Q: The target is a HEPN domain-containing protein from an unclassified Marseillevirus, possibly just one domain of it.

Target sequence: MSEEFLKAAENVQKILDALRHRKENYEKDIPQKEASKMFELSIALNVAKKFLLEHKVKETTFTLMKYNVTAQNINSLVEKEKRPQVSRNYKELSDWLISRNFS

Starting nanobody, numbered sequentially along the chain: QVQLQESGGGLVQPGGSLRLSCAASGRISSSAIASWFRQAPGKEREFVAVAFLSDGDTFYADSVQGRFTVSRDDAKNTVYLQMNSLKPEDTAVYYCAILQRESRSGYYTYWGQGTQVTVSA

In silico complex, binder last:
Amino acid sequence: MSEEFLKAAENVQKILDALRHRKENYEKDIPQKEASKMFELSIALNVAKKFLLEHKVKETTFTLMKYNVTAQNINSLVEKEKRPQVSRNYKELSDWLISRNFS
Amino acid sequence: QVQLQESGGGLVQPGGSLRLSCAASGRISSSAIASWFRQAPGKEREFVAVAFLSDGDTFYADSVQGRFTVSRDDAKNTVYLQMNSLKPEDTAVYYCAILQRESRSGYYTYWGQGTQVTVSA
């Protein structure tokens, strides 16, 4: 039980790390519109992580839907080299959330 | 496979009401996740509402909270979006999406083609 939620939270954290990596290495070169979207997605992902640690599956799902947190939207904002890892993290998170919502 | 068809859109004055329908060609699972999204011209598609059909829990975007309600008519295999107190900013094409298990390991999201809602004086 708790291990599954910690694993889901880890997948969220790895996505957050990819966003931070681009910000830290390329902050001067990030267009304002993209920087704003990165900030919004980071807030949404941190809220989702909090809900996961509280074992709140529906609230996690709702948060991702509300802020349009998708693999495509995240990958448009991370470095190309990070995209395969981000896609795996998101897929694992999404598949797990779906399974929990139908159990 | 399931095909979704939205209906009930149209032109309405501010403060008015509309009820959108999302009719499914196949069975909607009793545990499906039904949702509504909308997209205004030149904007990204945004979340409107979600219903977890297994227990009826619903969640709404802040911009529609208290004005919109998702419901289901089991007899008609249809999900609804009741929209009250409509505002010009609600003008968009509205899409329903249904996520459900189709096999032991297969989950599928079905999308409708959209219905236009226009709110103008």
């Amino acid at each position: 039980m708790s291990e599954e939620f910690l694993k889901a939270a880890e997948n969220v954290q790895k996505i957050l790390d990819a966003l931070r990596h681009r910000k830290e290495n390329y902050e001067k070169d990030i267009p304002q519109k993209e920087a704003s979207k990165m900030f919004e997605l980071s807030i949404a992902l941190n809220v989702a992580k909090k809900f996961l640690l509280e074992h709140k599956v529906k609230e996690t799902t709702f948060t991702l839907m509300k802020y349009n947190v998708t693999a495509q939207n995240i990958n448009s904002l991370v470095e190309k080299e990070k995209r395969p890892q981000v896609s795996r993290n998101y897929k694992e998170l999404s598949d797990w959330l779906i399974s929990r919502n139908f159990s | 496979q399931v095909q979704l068809q939205e209906s009930g859109g149209g032109l309405v004055q501010p403060g008015g009401s509309l009820r959108l329908s999302c009719a499914a060609s196949g069975r909607i699972s009793s545990s499906a996740i039904a949702s509504w999204f909308r997209q205004a011209p030149g904007k990204e598609r945004e979340f409107v509402a979600v219903a977890f059909l297994s227990d009826g829990d619903t969640f709404y975007a802040d911009s529609v909270q208290g004005r919109f309600t998702v419901s289901r008519d089991d007899a008609k295999n249809t999900v609804y979006l009741q929209m009250n107190s409509l505002k010009p900013e609600d003008t968009a094409v509205y899409y329903c999406a249904i996520l459900q298990r189709e096999s032991r390991s297969g989950y599928y999201t079905y999308w409708g083609q959209g219905t236009q809602v226009t709110v103008s004086a």

A: All structures and binding outcomes here are predictions, with no measured affinities behind them.

Q: What comes of changing the binder's alanine 32 to glycine in CDR1? The starting design has no reliable pose, so the alanine has no contacts to describe.

A: Computed binding goes up sharply, making this the best design so far. A pose emerges with Gly32 just grazing the target's Phe102. So faint a contact explains little; glycine may instead give the loop room or flexibility to settle.

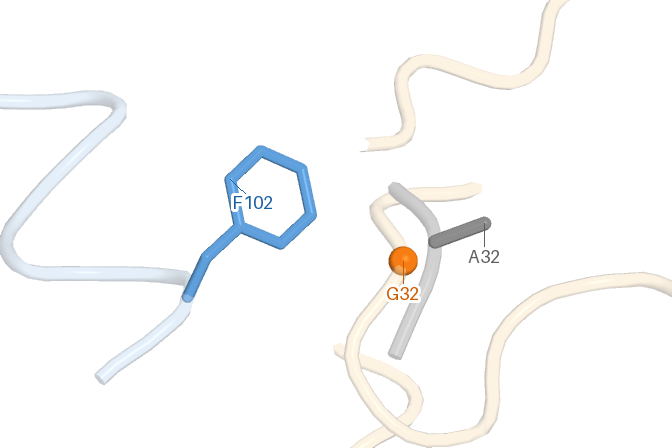
Alanine 32 to glycine near the target's Phe102, with the old side chain gray, the new one orange and target residues blue. The close-ups each come from a single predicted structure, whose polar contacts are dashed; a bond that most other predictions lack is treated as absent in the text.

Q: In the binder's CDR2, Phe59 rests against the target's Lys58, Glu59 and Phe62. What about phenylalanine 59 to glycine?

A: The replacement is computed to be strongly unfavorable and is dropped. No dependable pose remains, probably because glycine leaves bare the surface that the ring covered.

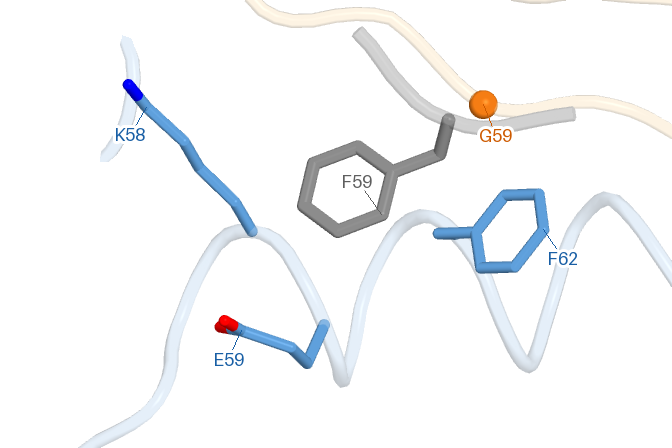
Phenylalanine 59 to glycine, with the target's Lys58, Glu59 and Phe62.

Q: Suppose phenylalanine 52 to arginine in CDR2 comes with glutamine 100 to tryptophan in CDR3. The phenylalanine lies against the target's Lys58, Thr61 and Asn101, while the glutamine brushes its Phe102.

A: Computed binding falls steeply, so neither stays. The variant cannot be placed with confidence. Arginine might be repelled by the target's Lys58, though the bulky tryptophan could also be responsible.

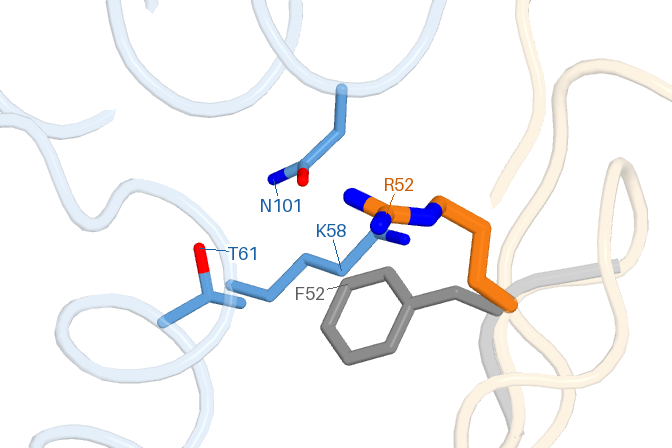
Phenylalanine 52 to arginine, overlaid on the earlier pose beside the target's Lys58, Thr61 and Asn101.

Q: Another variant has isoleucine 33 to asparagine and serine 35 to asparagine in CDR1, plus tyrosine 107 to lysine in CDR3. The isoleucine meets the target's Asn101 and Phe102, the serine skims its Met65, and the tyrosine leans on its Ile98.

A: The set is computed to be highly unfavorable and is discarded. The pose becomes uncertain. Two hydrophobic contacts are handed to polar side chains, a plausible cost, but the three effects cannot be separated.

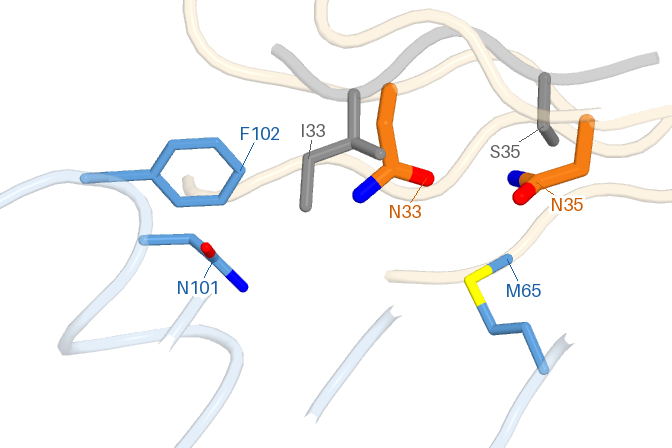
Isoleucine 33 to asparagine and serine 35 to asparagine, with the target's Met65, Asn101 and Phe102.

Q: How about phenylalanine 52 to tryptophan, aspartate 57 to glutamate and glycine 106 to leucine? The CDR2 phenylalanine contacts the target's Lys58, Thr61 and Asn101, and the nearby aspartate packs and forms a salt bridge with that lysine. The CDR3 glycine has no lasting contact.

A: Computed binding goes up greatly, and all three enter the best design so far. Trp52 keeps the old packing and adds a hydrogen bond to the target's Asn101, which a phenylalanine ring cannot donate. Glu57 retains the salt bridge, though near the target's like-charged Glu59. Leu106 rests on the target's Ser94 and Leu97, with a backbone hydrogen bond to the serine.

The pose also shifts. The binder's Arg101 reaches the target's Phe102, its Tyr107 moves from the target's Ile98 to Thr70, and its Phe37 leaves the target's Met65. The new hydrogen bonds may help, but no single replacement can take the credit.

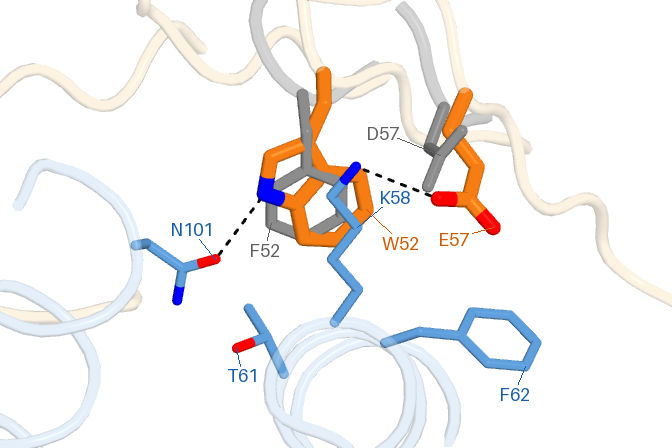
Phenylalanine 52 to tryptophan and aspartate 57 to glutamate, with the target's Lys58, Thr61, Phe62 and Asn101.

Q: What happens with phenylalanine 59 to arginine and leucine 106 to phenylalanine? The first residue covers the target's Lys58, Glu59 and Phe62, and the second holds its Ser94 and Leu97.

A: Computed binding goes down, and the pair is rejected. Arg59 forms a salt bridge with the target's Glu59 and still meets its Phe62, while Phe106 spreads over the target's Thr61, Met65, Ser94, Leu97 and Ile98. The binder's Ser31 also reaches the target's Phe102. These gains may not repay the loss of the backbone hydrogen bond and of Trp52's packing on the target's Asn101.

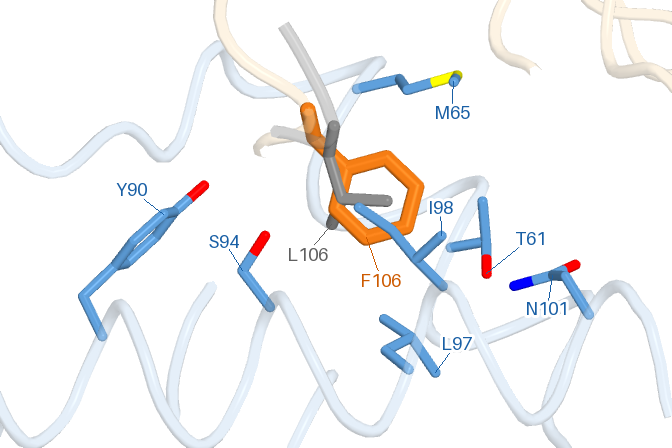
Leucine 106 to phenylalanine among the target's Thr61, Met65, Tyr90, Ser94, Leu97, Ile98 and Asn101.

Q: And phenylalanine 59 to glutamate, at that same patch, with serine 103 to tyrosine? This CDR3 serine only grazes the target's Ile98.

A: Together they are computed to be very unfavorable, and both are left behind. No trustworthy pose results. Glutamate removes the ring and brings negative charge toward the target's Glu59, a likely penalty, although the tyrosine may contribute.

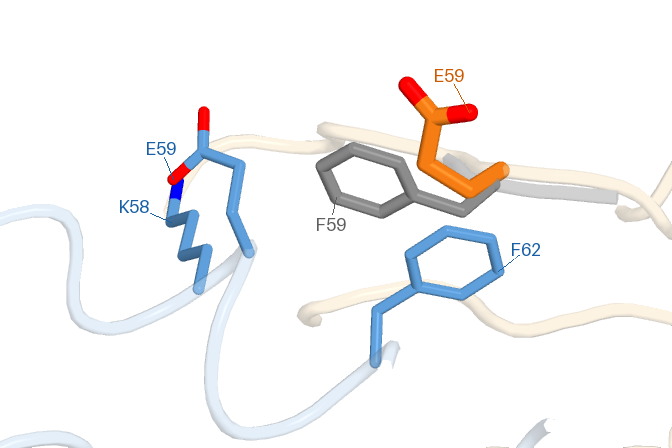
Phenylalanine 59 to glutamate, overlaid on the earlier pose with the target's Lys58, Glu59 and Phe62.

Q: Take serine 105 to methionine and leucine 106 to asparagine, both in CDR3. The serine lightly touches the target's Ser94 and Ile98; the leucine packs on its Ser94 and Leu97 and makes the backbone hydrogen bond.

A: This variant is computed to be favorable and becomes the best design so far. Neither new residue contacts the target steadily. Instead, the binder's Leu99 gains the target's Ile98, and its Tyr107 trades the target's Thr70 for Ile98 and Ser99. Releasing one part of the loop may let its neighbors fit better.

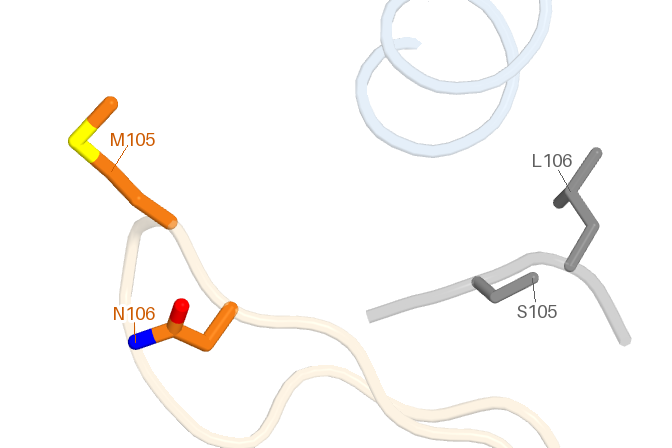
Serine 105 to methionine and leucine 106 to asparagine, with the old binder overlaid on the new pose.

Q: What of aspartate 55 to asparagine with tyrosine 107 to arginine? The CDR2 aspartate forms a salt bridge with the target's Lys58, and the tyrosine lies across its Ile98, Ser99 and Phe102.

A: Computed binding drops a long way, so the pair is set aside. The pose is no longer reliable. Neutral asparagine cannot keep the salt bridge, and arginine puts charge on a largely hydrophobic patch; either could account for it.

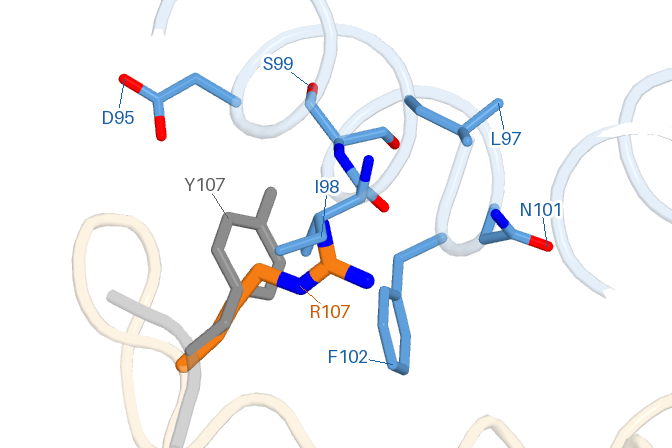
Tyrosine 107 to arginine, overlaid on the earlier pose with the target's Asp95, Leu97, Ile98, Ser99, Asn101 and Phe102.

Q: Consider leucine 99 to glutamine and arginine 101 to serine in CDR3. Both original residues press on the target's Phe102, and the leucine also on its Ile98.

A: The combination is computed to be strongly unfavorable and is not kept. Gln99 holds only the target's Phe102, and Ser101 has no steady partner. Polar glutamine and short serine probably cover this nonpolar surface less well.

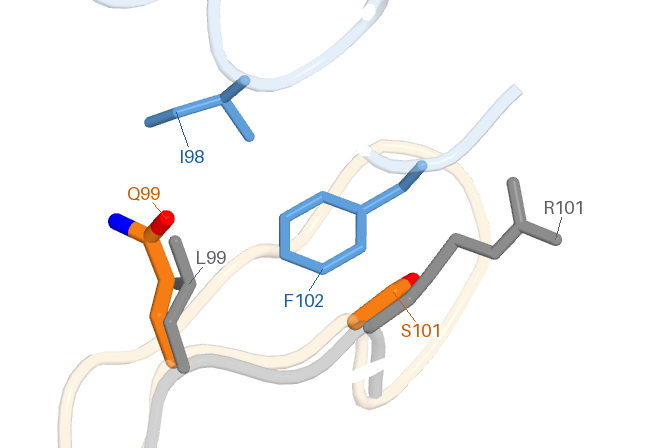
Leucine 99 to glutamine and arginine 101 to serine, with the target's Ile98 and Phe102.

Q: How does serine 35 to glycine fare with tryptophan 52 to phenylalanine? The serine skims the target's Met65; the tryptophan lies on its Lys58, Thr61 and Asn101, hydrogen bonding to the last.

A: Computed binding goes far down, and neither is adopted. No convincing pose is found. Losing the tryptophan's hydrogen bond is a possible cause, but this variant cannot rule out the glycine.

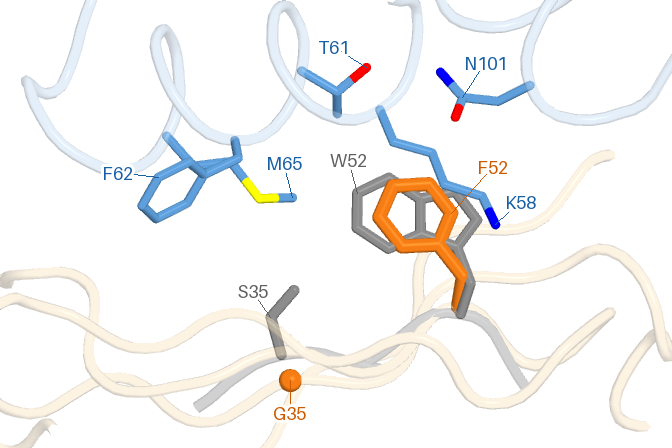
Tryptophan 52 to phenylalanine and serine 35 to glycine, overlaid on the earlier pose with the target's Lys58, Thr61, Phe62, Met65 and Asn101.

Q: What about serine 35 to glutamate, at the edge of the target's Met65, with arginine 101 to lysine, where the arginine rests on the target's Phe102?

A: They are computed to be highly unfavorable and are dropped. Glu35 and Lys101 only brush those same partners. The pose shifts, parting the binder's Leu99 from the target's Ile98 and its Tyr107 from the target's Ser99. Lysine may miss arginine's flat, stackable end, or glutamate may fit poorly beside methionine.

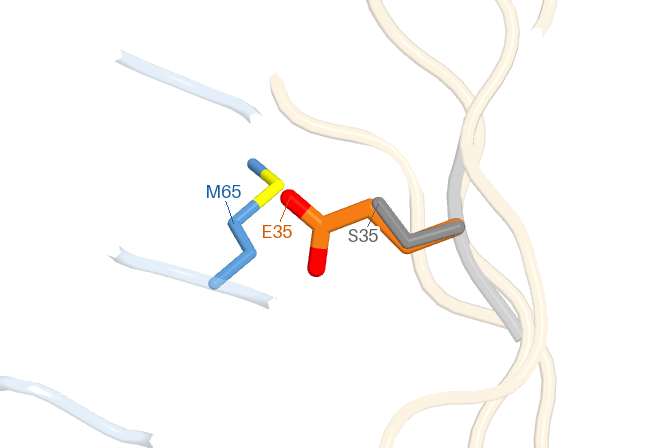
Serine 35 to glutamate beside the target's Met65.

Q: Suppose a variant combines aspartate 55 to asparagine, leucine 99 to proline and tyrosine 107 to glutamate. The aspartate pairs with the target's Lys58, the other two share its Ile98 and Phe102, and the tyrosine adds its Ser99.

A: There is a large fall in computed binding, and none is retained. The pose is uncertain. The salt bridge, the loop's shape and the aromatic packing could all suffer, so the cause cannot be narrowed down.

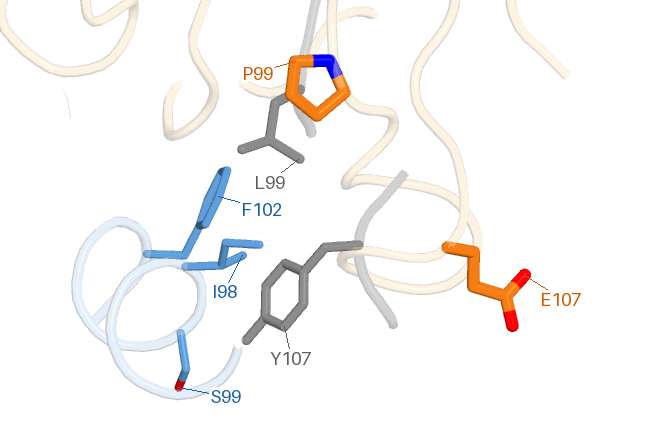
Tyrosine 107 to glutamate and leucine 99 to proline, overlaid on the earlier pose with the target's Ile98, Ser99 and Phe102.

Q: What does aspartate 55 to tryptophan do alone, at the salt bridge to the target's Lys58?

A: It is computed to be very unfavorable, so aspartate stays. The variant has no dependable pose. Bulk may matter, but both asparagine variants lose the pose too, which is consistent with a need for negative charge here.

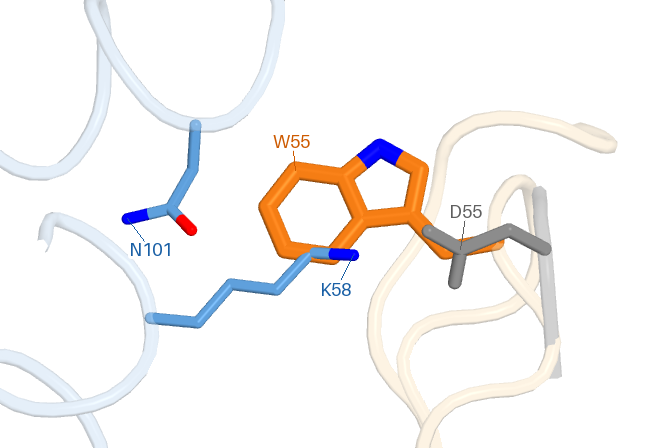
Aspartate 55 to tryptophan, overlaid on the earlier pose with the target's Lys58 and Asn101.

Q: And tryptophan 52 to phenylalanine by itself, where the tryptophan meets the target's Lys58, Thr61 and Asn101?

A: Computed binding goes down sharply, and tryptophan remains. This replacement alone is enough to unsettle the pose. Although phenylalanine served in an earlier design, the present one seems to rely on the larger ring, its hydrogen bond to the target's Asn101, or both.

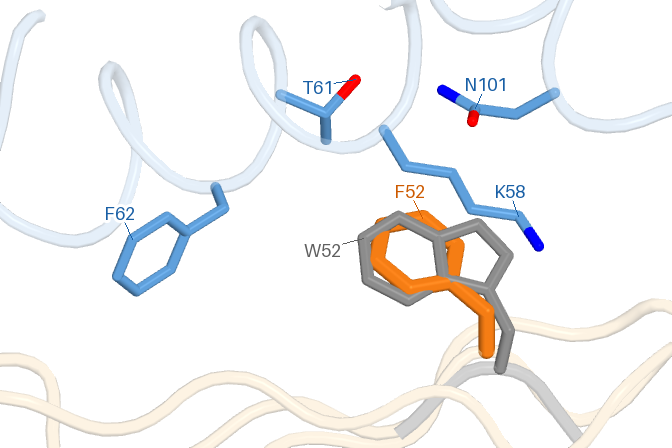
Tryptophan 52 to phenylalanine, with the target's Lys58, Thr61, Phe62 and Asn101.

Q: The binder's Gly32 is in faint contact with the target's Phe102. What follows from glycine 32 to methionine?

A: The change is computed to be strongly unfavorable and is rejected. Met32 still only grazes that ring, while the binder's Leu99 loses the target's Ile98. With alanine also behind glycine, a side chain here may disturb how the loops sit.

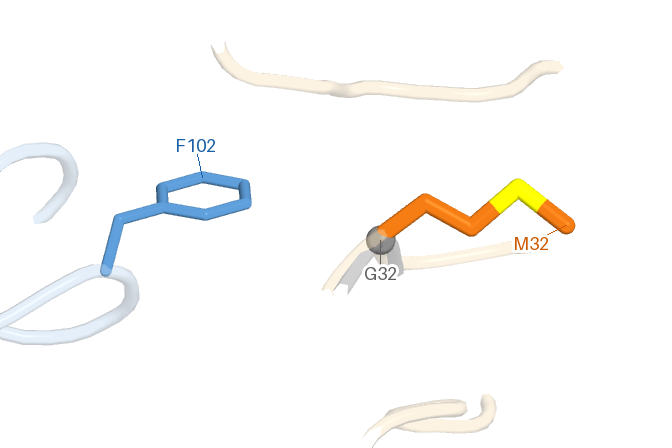
Glycine 32 to methionine near the target's Phe102.

Q: How about phenylalanine 59 to tryptophan, leucine 99 to valine and arginine 101 to valine? The phenylalanine covers the target's Lys58, Glu59 and Phe62, the leucine its Ile98 and Phe102, and the arginine its Phe102.

A: Computed binding falls heavily, and the set is discarded. No reliable pose emerges. All three new residues are hydrophobic, so shape may be the issue: tryptophan could be too large, or the valines too short.

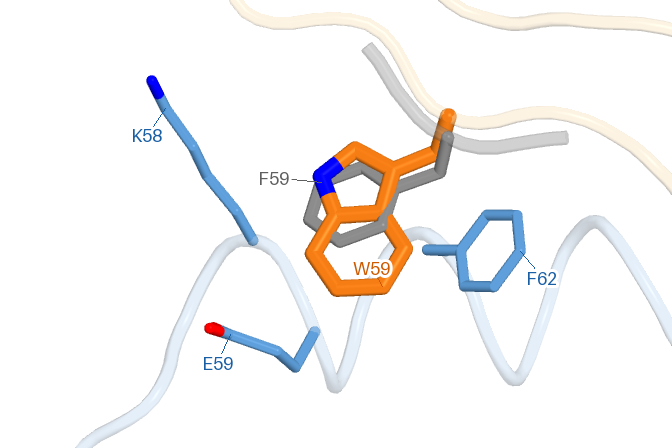
Phenylalanine 59 to tryptophan, with the target's Lys58, Glu59 and Phe62.

Q: What results from phenylalanine 59 to asparagine with tyrosine 107 to isoleucine? One ring sits on the target's Lys58, Glu59 and Phe62, the other on its Ile98, Ser99 and Phe102.

A: The pair is computed to be highly unfavorable and is not carried forward. The variant cannot be placed confidently, probably because two broad aromatic surfaces are gone, though their shares are unknown.

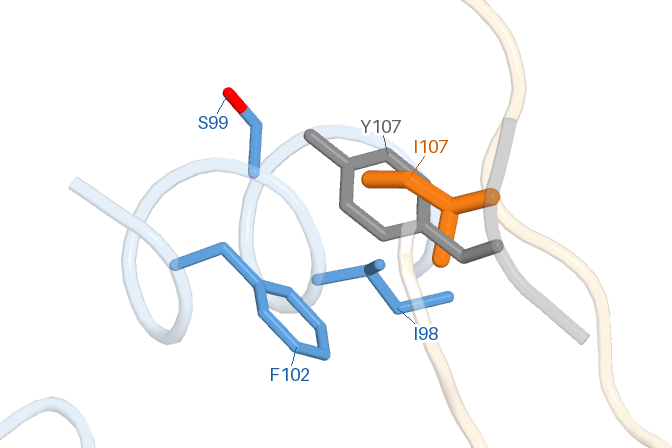
Tyrosine 107 to isoleucine, overlaid on the earlier pose with the target's Ile98, Ser99 and Phe102.

Q: Which design is best overall?

A: The one carrying Gly32, Trp52, Glu57, Met105 and Asn106. Its computed binding is far above the start's, and its predicted interface is confident.

Final sequence: QVQLQESGGGLVQPGGSLRLSCAASGRISSSGIASWFRQAPGKEREFVAVAWLSDGETFYADSVQGRFTVSRDDAKNTVYLQMNSLKPEDTAVYYCAILQRESRMNYYTYWGQGTQVTVSA

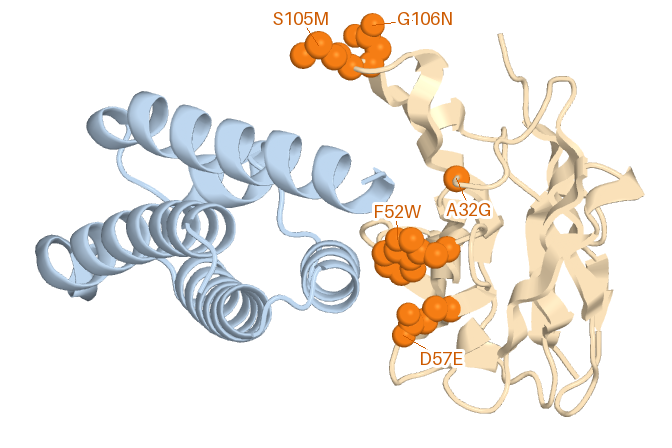
The final complex, with the target pale blue, the binder pale orange and side chains that differ from the start as orange spheres.

Q: What does this target want from a binder?

A: The predictions favor close packing on its helices, flanked by salt bridges. In CDR2, they favor tryptophan at 52, donating a hydrogen bond to the target's Asn101, phenylalanine at 59 against its Lys58, Glu59 and Phe62, and acidic residues at 55 and 57 facing that lysine. Single replacements support the choices at 52, 55 and 59, as well as glycine at 32.

The target's patch around Ile98 and Phe102 appears to prefer hydrophobic or flat side chains, supplied by the binder's Ile33, Leu99, Arg101 and Tyr107, though these are tested only in combinations. Untested support comes from the binder's Phe47 and Val50 on the target's Met65, and from its Glu44 and Asp62, which pair with the target's Lys37 and Lys66, respectively.

The predictions argue against adding a side chain at binder position 32, removing the charge at 55, shrinking the rings at 52 and 59, or putting charge at 107. Extra contact at 106 is not a goal in itself, since the best design makes no steady contact there.